# Substitutions in a minibinder against a Streptomyces ester cyclase

The target is an ester cyclase from an unclassified Streptomyces, possibly one domain of a larger protein. The site is formed mostly by β-strands and combines nonpolar side chains with acidic residues and a glycine-rich turn. The binder is a 63-residue minibinder that lays two helices against it.

Target sequence: MSSTLQRAGDVNLTENKAVVQSFVDAWNTRDFDRFAELMGEGAVLRIGGGIVPCDPAATRAIASEWTTAFPDWRFDLLALVAEDDLVVAHMPYSGTHQHAINGIPATGRSCVVDEIVIFRLADQKIAEAWEVYDEAGMWRQLGVDQVATPK

Starting binder: MREERREEFFEYARQIARILKRMIKRGNKKAKKLFDYLYDIVTKYSPEDKEDRERFLRLLFES

Predicted starting complex, target first:
Amino acid sequence: MSSTLQRAGDVNLTENKAVVQSFVDAWNTRDFDRFAELMGEGAVLRIGGGIVPCDPAATRAIASEWTTAFPDWRFDLLALVAEDDLVVAHMPYSGTHQHAINGIPATGRSCVVDEIVIFRLADQKIAEAWEVYDEAGMWRQLGVDQVATPK
Amino acid sequence: MREERREEFFEYARQIARILKRMIKRGNKKAKKLFDYLYDIVTKYSPEDKEDRERFLRLLFES
Repeated sequence: MSSTLQRAGDVNLTENKAVVQSFVDAWNTRDFDRFAELMGEGAVLRIGGGIVPCDPAATRAIASEWTTAFPDWRFDLLALVAEDDLVVAHMPYSGTHQHAINGIPATGRSCVVDEIVIFRLADQKIAEAWEVYDEAGMWRQLGVDQVATPK
Repeated sequence: MREERREEFFEYARQIARILKRMIKRGNKKAKKLFDYLYDIVTKYSPEDKEDRERFLRLLFES
């Protein structure tokens, strides 16, 4: 193996995984200052075909809204794989729906939702993230048949 | 709106699958497990077009 290039690549992959681990830990401990700090300048979450940039105040507001609705919201970081500037994480989430969110009244029910997120890292911070998750499964577990109708 | 979200979902899944397939070729057991979880998520996704879902799954997981 080429020792110089391989070692530099291995260190970068290890550092990138550590950033993702810290990002998840910051959410799980409600350290939203640290959570926002781990996002690079202009970092965006790609949702619904658009880019929604997050600044620290916006990040805290969004996190507060979701953790108010699901006070026990938690990610379980089960596996990470890294390549180049990307980290792919298997990180299902769980929570109990205790307050209204997105027009949906509290159901009092719990869910565990499978999720994979791909993160792009730059300068030891998250530059972008994309998610794939079982959204229909989430609402089914919460009993959303009564609130949202599938097509 | 739902069409754009569906396209992003499958594009993101495809990107993730490519990375995982490369690592699986190298014998990475963690990547294989992630690929299985990705497959489960995609099959549970509620697309409007069954034929499109089946074609996408073939392209995503058989190439």

All structures and outcomes here are computed, and none has been tested by experiment. Each round makes substitutions in the baseline, the best binder so far.

## Round 1: Glu8Asp/Ala31Met

Binder Glu8, in helix 1, has no stable target contact, and Ala31, in helix 2, grazes target Val81. The binder carrying Glu8Asp/Ala31Met is predicted to fall far short of the baseline and is set aside. It cannot be placed reliably on the target. The sparse original contacts do not explain this, although methionine may be too large for position 31.

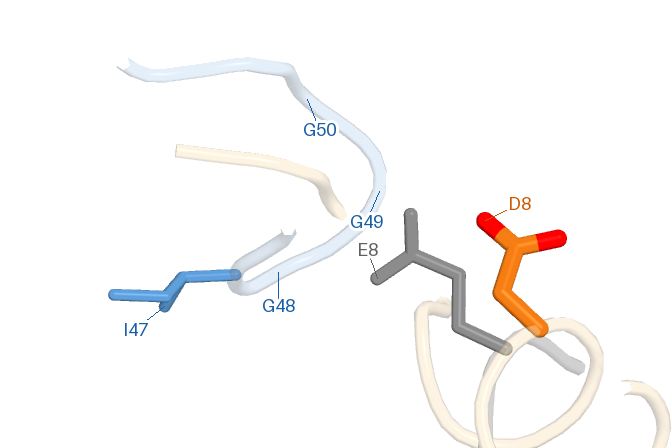
Glu8Asp, overlaid on the baseline's pose near target Ile47 and Gly48 to Gly50, with the old side chain gray, the new one orange and target residues blue. Throughout, dashed lines are the polar contacts of just the one model drawn; some don't hold up in repeat predictions, and the text doesn't count them.

## Round 2: Leu34Glu/Tyr37Pro

In helix 2, Leu34 rests on target Val81, Val88 and His90, and Tyr37 also meets target His90. The prediction is a much worse binder, so the baseline stands. No dependable binding mode emerges. Glutamate brings charge to a largely nonpolar patch and proline interrupts helical hydrogen bonding, so either could be responsible.

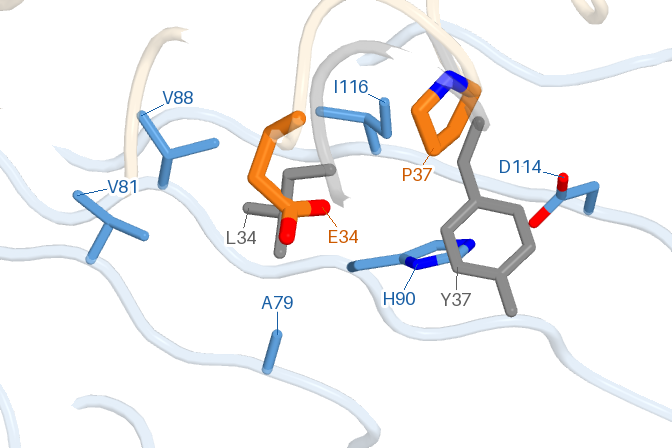
Leu34Glu/Tyr37Pro with target Val81, Val88 and His90.

## Round 3: Phe9Tyr/Asn28Tyr

Phe9, in helix 1, lies against target Val132, while Asn28, in a binder loop, brushes target Val81. With these substitutions, the modeled interaction is severely undermined, and both are dropped. The variant's position on the target is uncertain. Burying a hydroxyl at position 9 or crowding the loop could account for the loss.

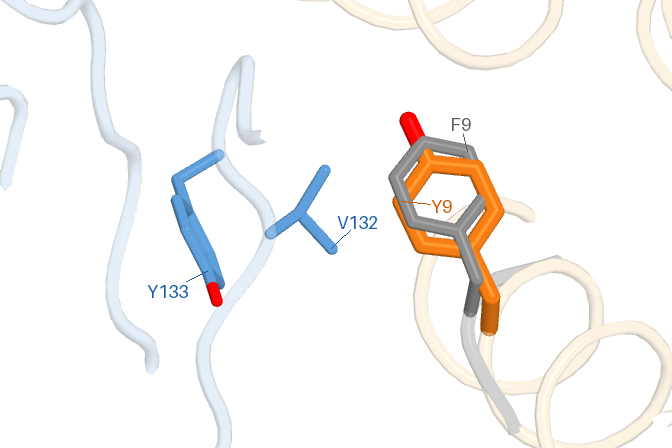
Phe9Tyr, overlaid on the baseline's pose beside target Val132 and Tyr133.

## Round 4: Glu8Met/Tyr12Asn

Glu8 has no lasting partner, and Tyr12, one helical turn away, leans on target Arg46 and Trp130. In models of the complex, the variant binds more favorably and becomes the baseline.

Met8 packs against target Gly48 and Gly50, and Asn12 hydrogen-bonds to the backbone of target Arg46 and Glu131. A short amide suits exposed backbone groups, and glycines leave room for a flexible side chain, so both may contribute. Meanwhile, binder Lys44 loses contact with target Asp134, and binder Asp40 approaches the like-charged target Asp114.

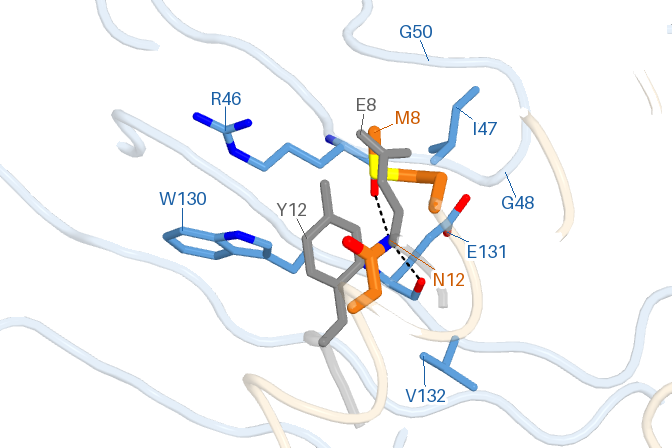
Glu8Met/Tyr12Asn with target Arg46, Gly48, Gly50, Trp130 and Glu131.

## Round 5: Ala13Leu/Arg22Glu

In helix 1, Ala13 grazes target Val132 and Arg22 forms a salt bridge with target Glu83. Modeling suggests that the binder retains about the same affinity, and the baseline is unchanged. Leu13 makes little more contact than alanine, Glu22 has no stable partner, and binder Asn12 now packs against target Glu131. This salt bridge appears dispensable, perhaps because it is exposed to solvent.

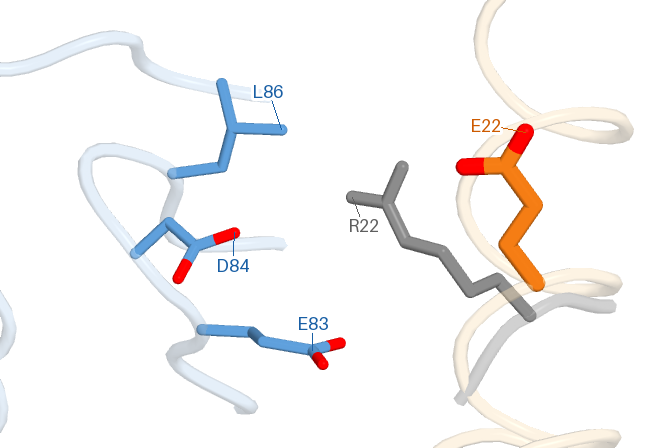
Arg22Glu near target Glu83, Asp84 and Leu86.

## Round 6: Asn12Leu/Met23Lys

Asn12 holds the backbone of target Arg46 and Glu131, and Met23, late in helix 1, covers target Val81, Ala82, Glu83 and Val88. This variant is predicted to underperform the baseline by a wide margin and is discarded. It finds no reliable placement. Leucine cannot make asparagine's side-chain hydrogen bonds and lysine puts charge beside valines, but the two costs cannot be separated.

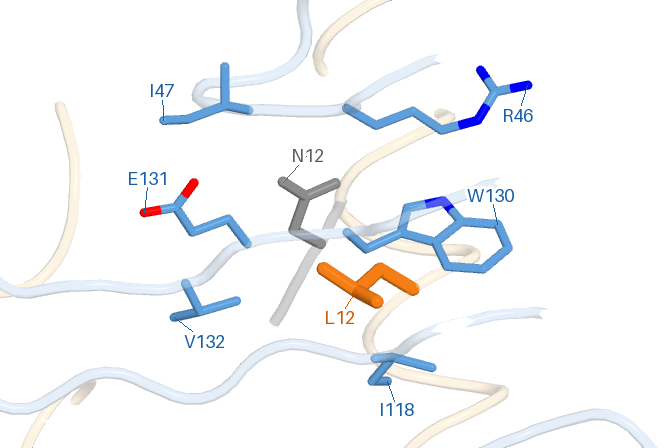
Asn12Leu with target Arg46, Trp130 and Glu131.

## Round 7: Glu4Ala/Leu38Val

Glu4, in helix 1, skims target Gly48, and Leu38, in helix 2, lightly touches target Ile116 and Val132. The prediction is essentially no change in binding, and neither substitution is kept. Ala4 makes no stable contact, while Val38 and binder Tyr37 settle against target Ile116. Position 38 seems to accommodate a smaller nonpolar side chain.

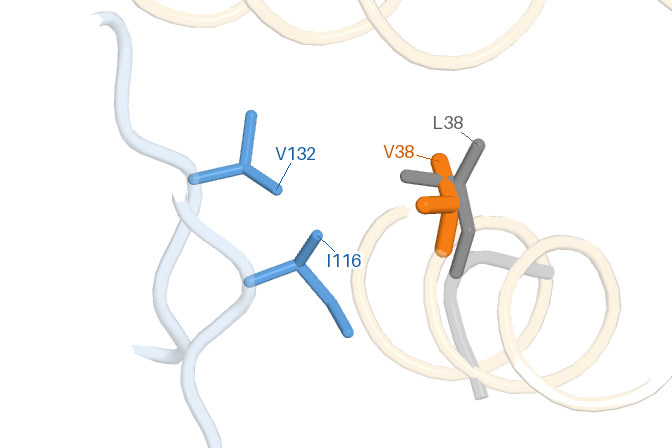
Leu38Val with target Ile116 and Val132.

## Round 8: Asn12Met/Ala13Ser

Asn12 hydrogen-bonds to the target backbone, and Ala13 sits just within reach of target Val132. These substitutions undermine the computed interaction, so the baseline remains. Met12 packs against target Arg46 without the hydrogen bonds, Ser13 stays marginal, and binder Met8 shifts from target Gly48 to Gly49. Together with round 6, this suggests that nonpolar packing substitutes poorly for Asn12's bonds, although serine may also weaken the helix.

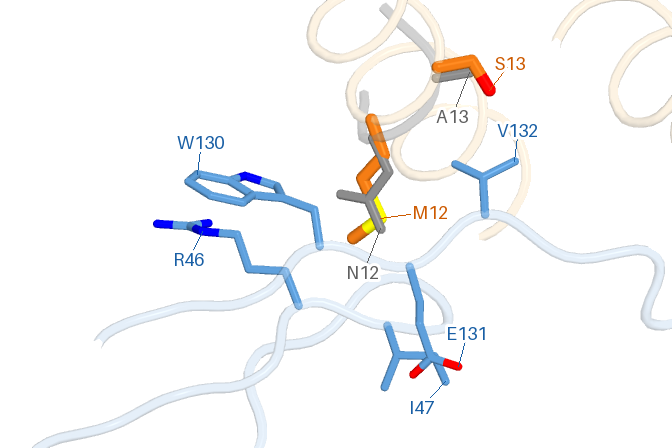
Asn12Met/Ala13Ser with target Arg46, Glu131 and Val132.

## Round 9: Tyr37Arg/Pro47Arg

Tyr37 lies against target His90, and Pro47, farther along helix 2, has no consistent contact. In the modeled complex, the variant binds more favorably and is adopted as the baseline.

Arg37 keeps the contact with target His90 and adds a salt bridge to target Asp114, since arginine offers both a long stem for packing and a charged tip. It is the likelier contributor, because Arg47 only comes near the like-charged target Arg140, though replacing proline could help the helix.

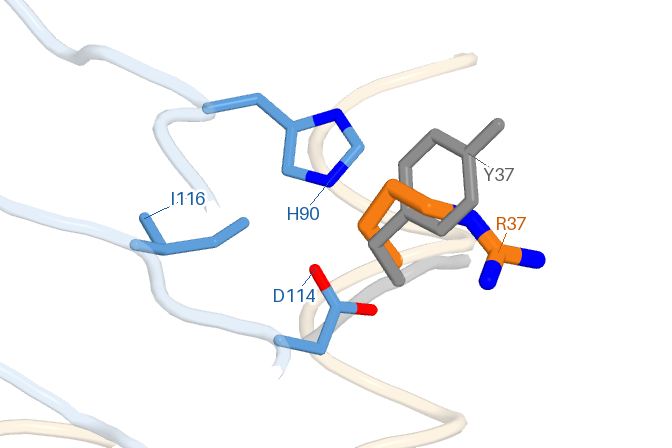
Tyr37Arg with target His90, Asp114 and Ile116.

## Round 10: Met23Leu/Leu34Ile

In this baseline, Met23 touches target Val81, Ala82 and Glu83, and Leu34 touches target Val81 and Val88. Modeling suggests that the binder gains affinity, and both substitutions are carried forward.

Leu23 retains only target Val81, whereas Ile34 spreads over target Ala79, Val81, Val88, His90 and Ile116. Binder Ile19 and Leu38 pick up target Val88 and Ile116, respectively, while binder Arg26 stops packing against target Glu83. The pair probably seats the helices more snugly on the nonpolar strands.

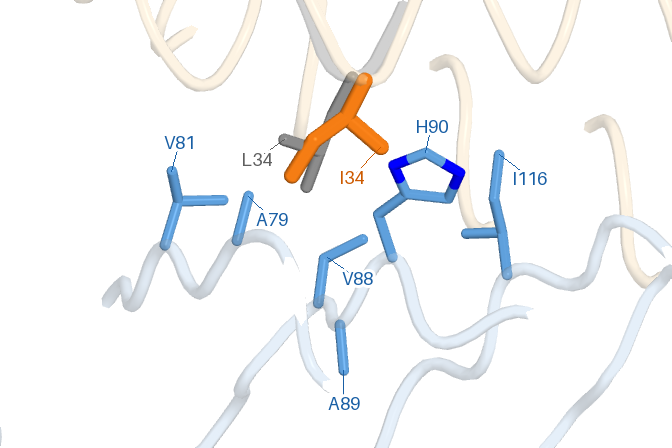
Leu34Ile with target Ala79, Val81, Val88, His90 and Ile116.

## Round 11: Met8Asn/Lys30Asp

Met8 now rests on target Arg46 and Gly50, and Lys30, in helix 2, brushes target Leu80 and Val81. The binder carrying this pair is predicted to match the baseline, which is retained. Asn8 contacts target Gly48 and hydrogen-bonds to its backbone, plausibly offsetting methionine's lost packing. Asp30 remains peripheral, which may be why the charge reversal is tolerated.

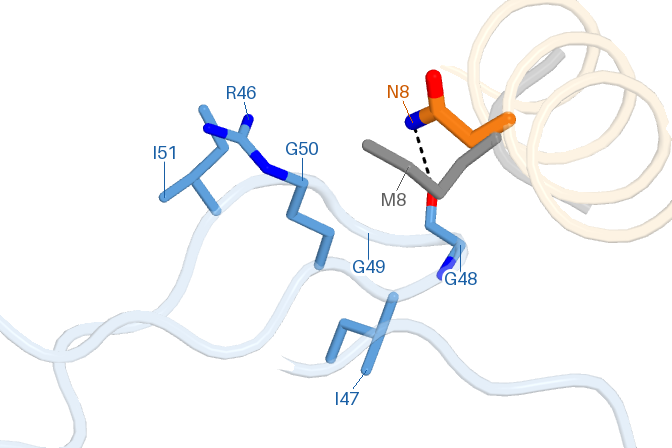
Met8Asn beside target Arg46 and Gly48 to Gly50.

## Round 12: Met8Asn/Gln15Phe

Met8 again starts against target Arg46 and Gly50, while Gln15, in helix 1, grazes target Trp130. No appreciable change in binding is predicted, and the pair is not adopted. Asn8 repeats its bond to target Gly48. Phe15 reaches target Leu86, Ile118 and Trp130, but binder Ile19 leaves target Val88, so the ring may redistribute packing without improving it.

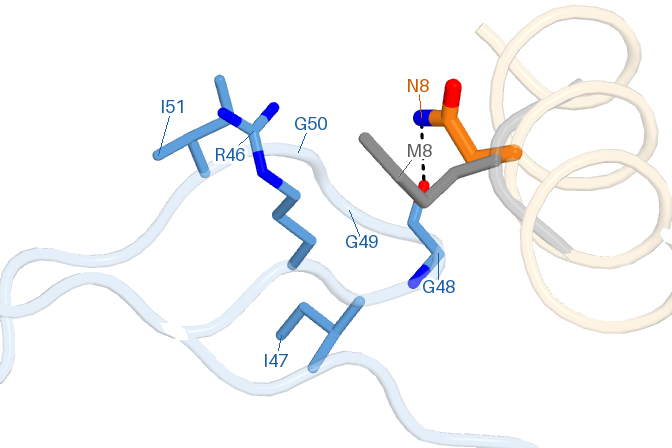
Met8Asn with target Arg46, Ile47, Gly48 and Gly50.

## Round 13: Arg5Tyr/Arg37Met

Arg5, in helix 1, lies along target Gly48 and Gly49 and pairs with target Glu135. Arg37 meets target His90 and pairs with target Asp114. The substitutions weaken the predicted interaction and are rejected. Tyr5 still touches target Gly48 and Met37 still touches target His90, but both salt bridges disappear. Charge pairing probably matters at one or both positions.

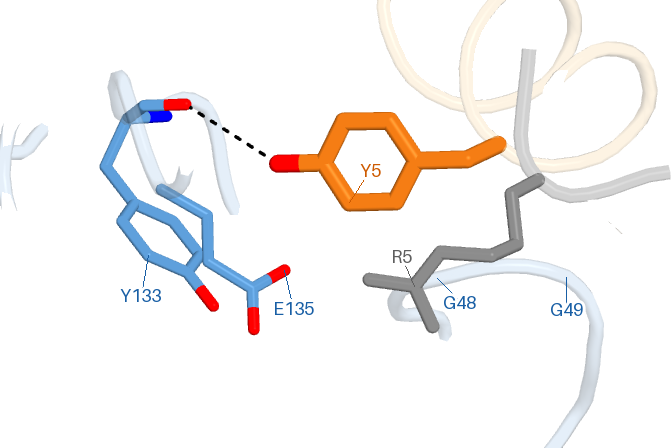
Arg5Tyr with target Gly48, Gly49 and Glu135.

## Round 14: Ile19Glu/Lys30Val

Ile19, in helix 1, sits on target Leu86, Val88 and Ile118, and Lys30 skims target Leu80 and Val81. In the model, the variant binds about as favorably as the baseline, which stays in place.

Glu19 preserves isoleucine's contacts despite approaching the like-charged target Glu83, and Val30 packs against target Val81. Binder Arg5 gains a backbone hydrogen bond to target Gly48, while binder Met8 and Asn12 add contacts with target Ile51 and Glu131, respectively. These gains may mask a cost of the new charge.

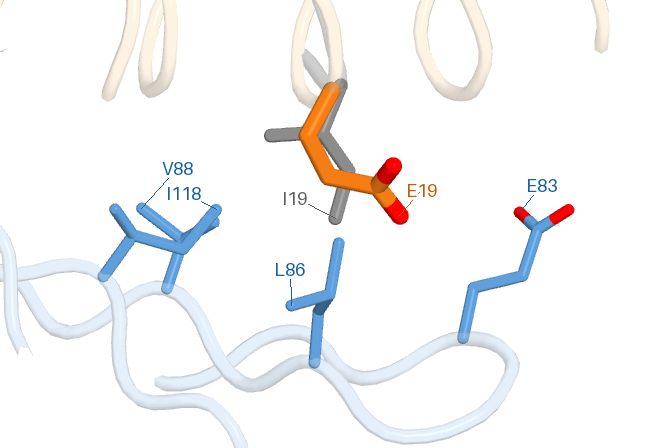
Ile19Glu with target Glu83, Leu86, Val88 and Ile118.

## Round 15: Arg2Val/Ala13Ile

Arg2, at the start of helix 1, has no stable contact here, and Ala13 just reaches target Val132. Modeling suggests that the binder loses affinity, so the baseline holds. Val2 meets target Lys151 and Ile13 packs against target Val132, but binder Ile34 loses target His90. The contacts do not clearly explain the decline. Since leucine at position 13 is tolerated in round 5, isoleucine's β-branching is a likelier problem than its size.

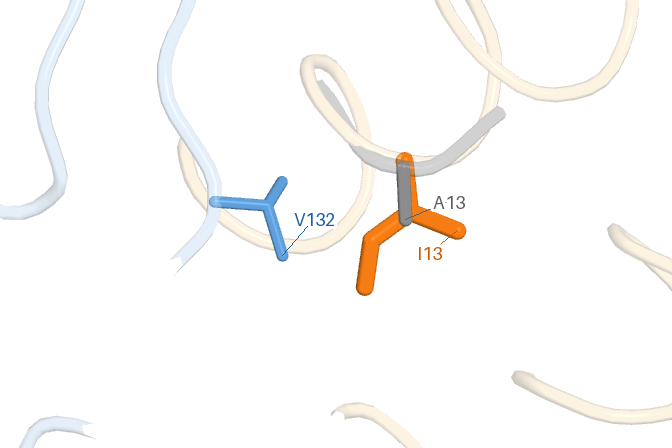
Ala13Ile beside target Val132.

## Round 16: Ala31Val/Ile41Gln

In helix 2, Ala31 grazes target Val81, and Ile41 spans target Asp114, Glu115, Ile116, Val132 and Tyr133. This variant is predicted to underperform the baseline and is not kept.

Val31 packs against target Val81, but Gln41 retains only target Val132 and Tyr133. Binder Arg5, Met8 and Asn12 make the same gains as in round 14, although Arg5 stops packing against target Gly48. Binder Ile19 loses target Val88, and binder Arg22 loses its salt bridge. The polar glutamine probably fills isoleucine's place poorly, though Val31 may also shift the fit.

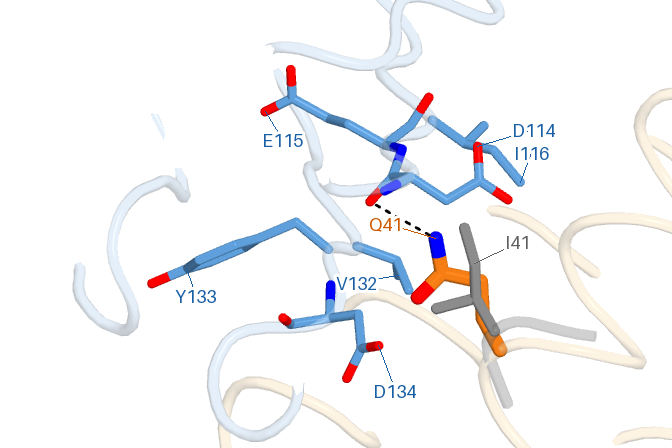
Ile41Gln with target Asp114, Glu115, Ile116, Val132 and Tyr133.

## Final design

The best design is the round 10 variant, carrying Glu8Met/Tyr12Asn/Met23Leu/Leu34Ile/Tyr37Arg/Pro47Arg. It is predicted to bind far better than the starting binder, with a confidently modeled interface.

Final binder: MREERREMFFENARQIARILKRLIKRGNKKAKKIFDRLYDIVTKYSREDKEDRERFLRLLFES

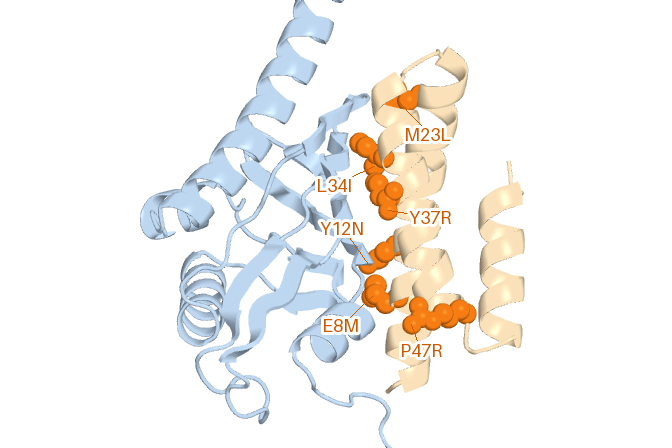
The whole final complex, with the target pale blue, the binder pale orange and side chains that differ from the start as orange spheres.

## What this target wants from a binder

The predictions favor a nonpolar center. Binder Phe9, Ile16, Ile19, Leu20, Leu23, Ile34, Leu38 and Ile41 cover the strand surface around target Val81, Val88, Ile116, Ile118 and Val132. Beside it, they favor a short polar side chain at binder position 12, where asparagine bonds to the backbone of target Arg46 and Glu131. Either methionine or asparagine at binder position 8 suits the glycine-rich turn.

At the rim, the models favor binder Arg5 and Arg37, paired with target Glu135 and Asp114. Binder Arg22 and Arg26 both pair with target Glu83, but Arg22 appears replaceable, as do positions 4 and 30.

Because substitutions come in pairs, the cautions are inferences. The predictions argue against charge at binder positions 23 and 34, polar groups at 9 and 41, nonpolar replacements for Asn12, added bulk at 31, and proline in the middle of helix 2. Extra packing alone does not reliably improve predicted binding, particularly when an existing contact is displaced.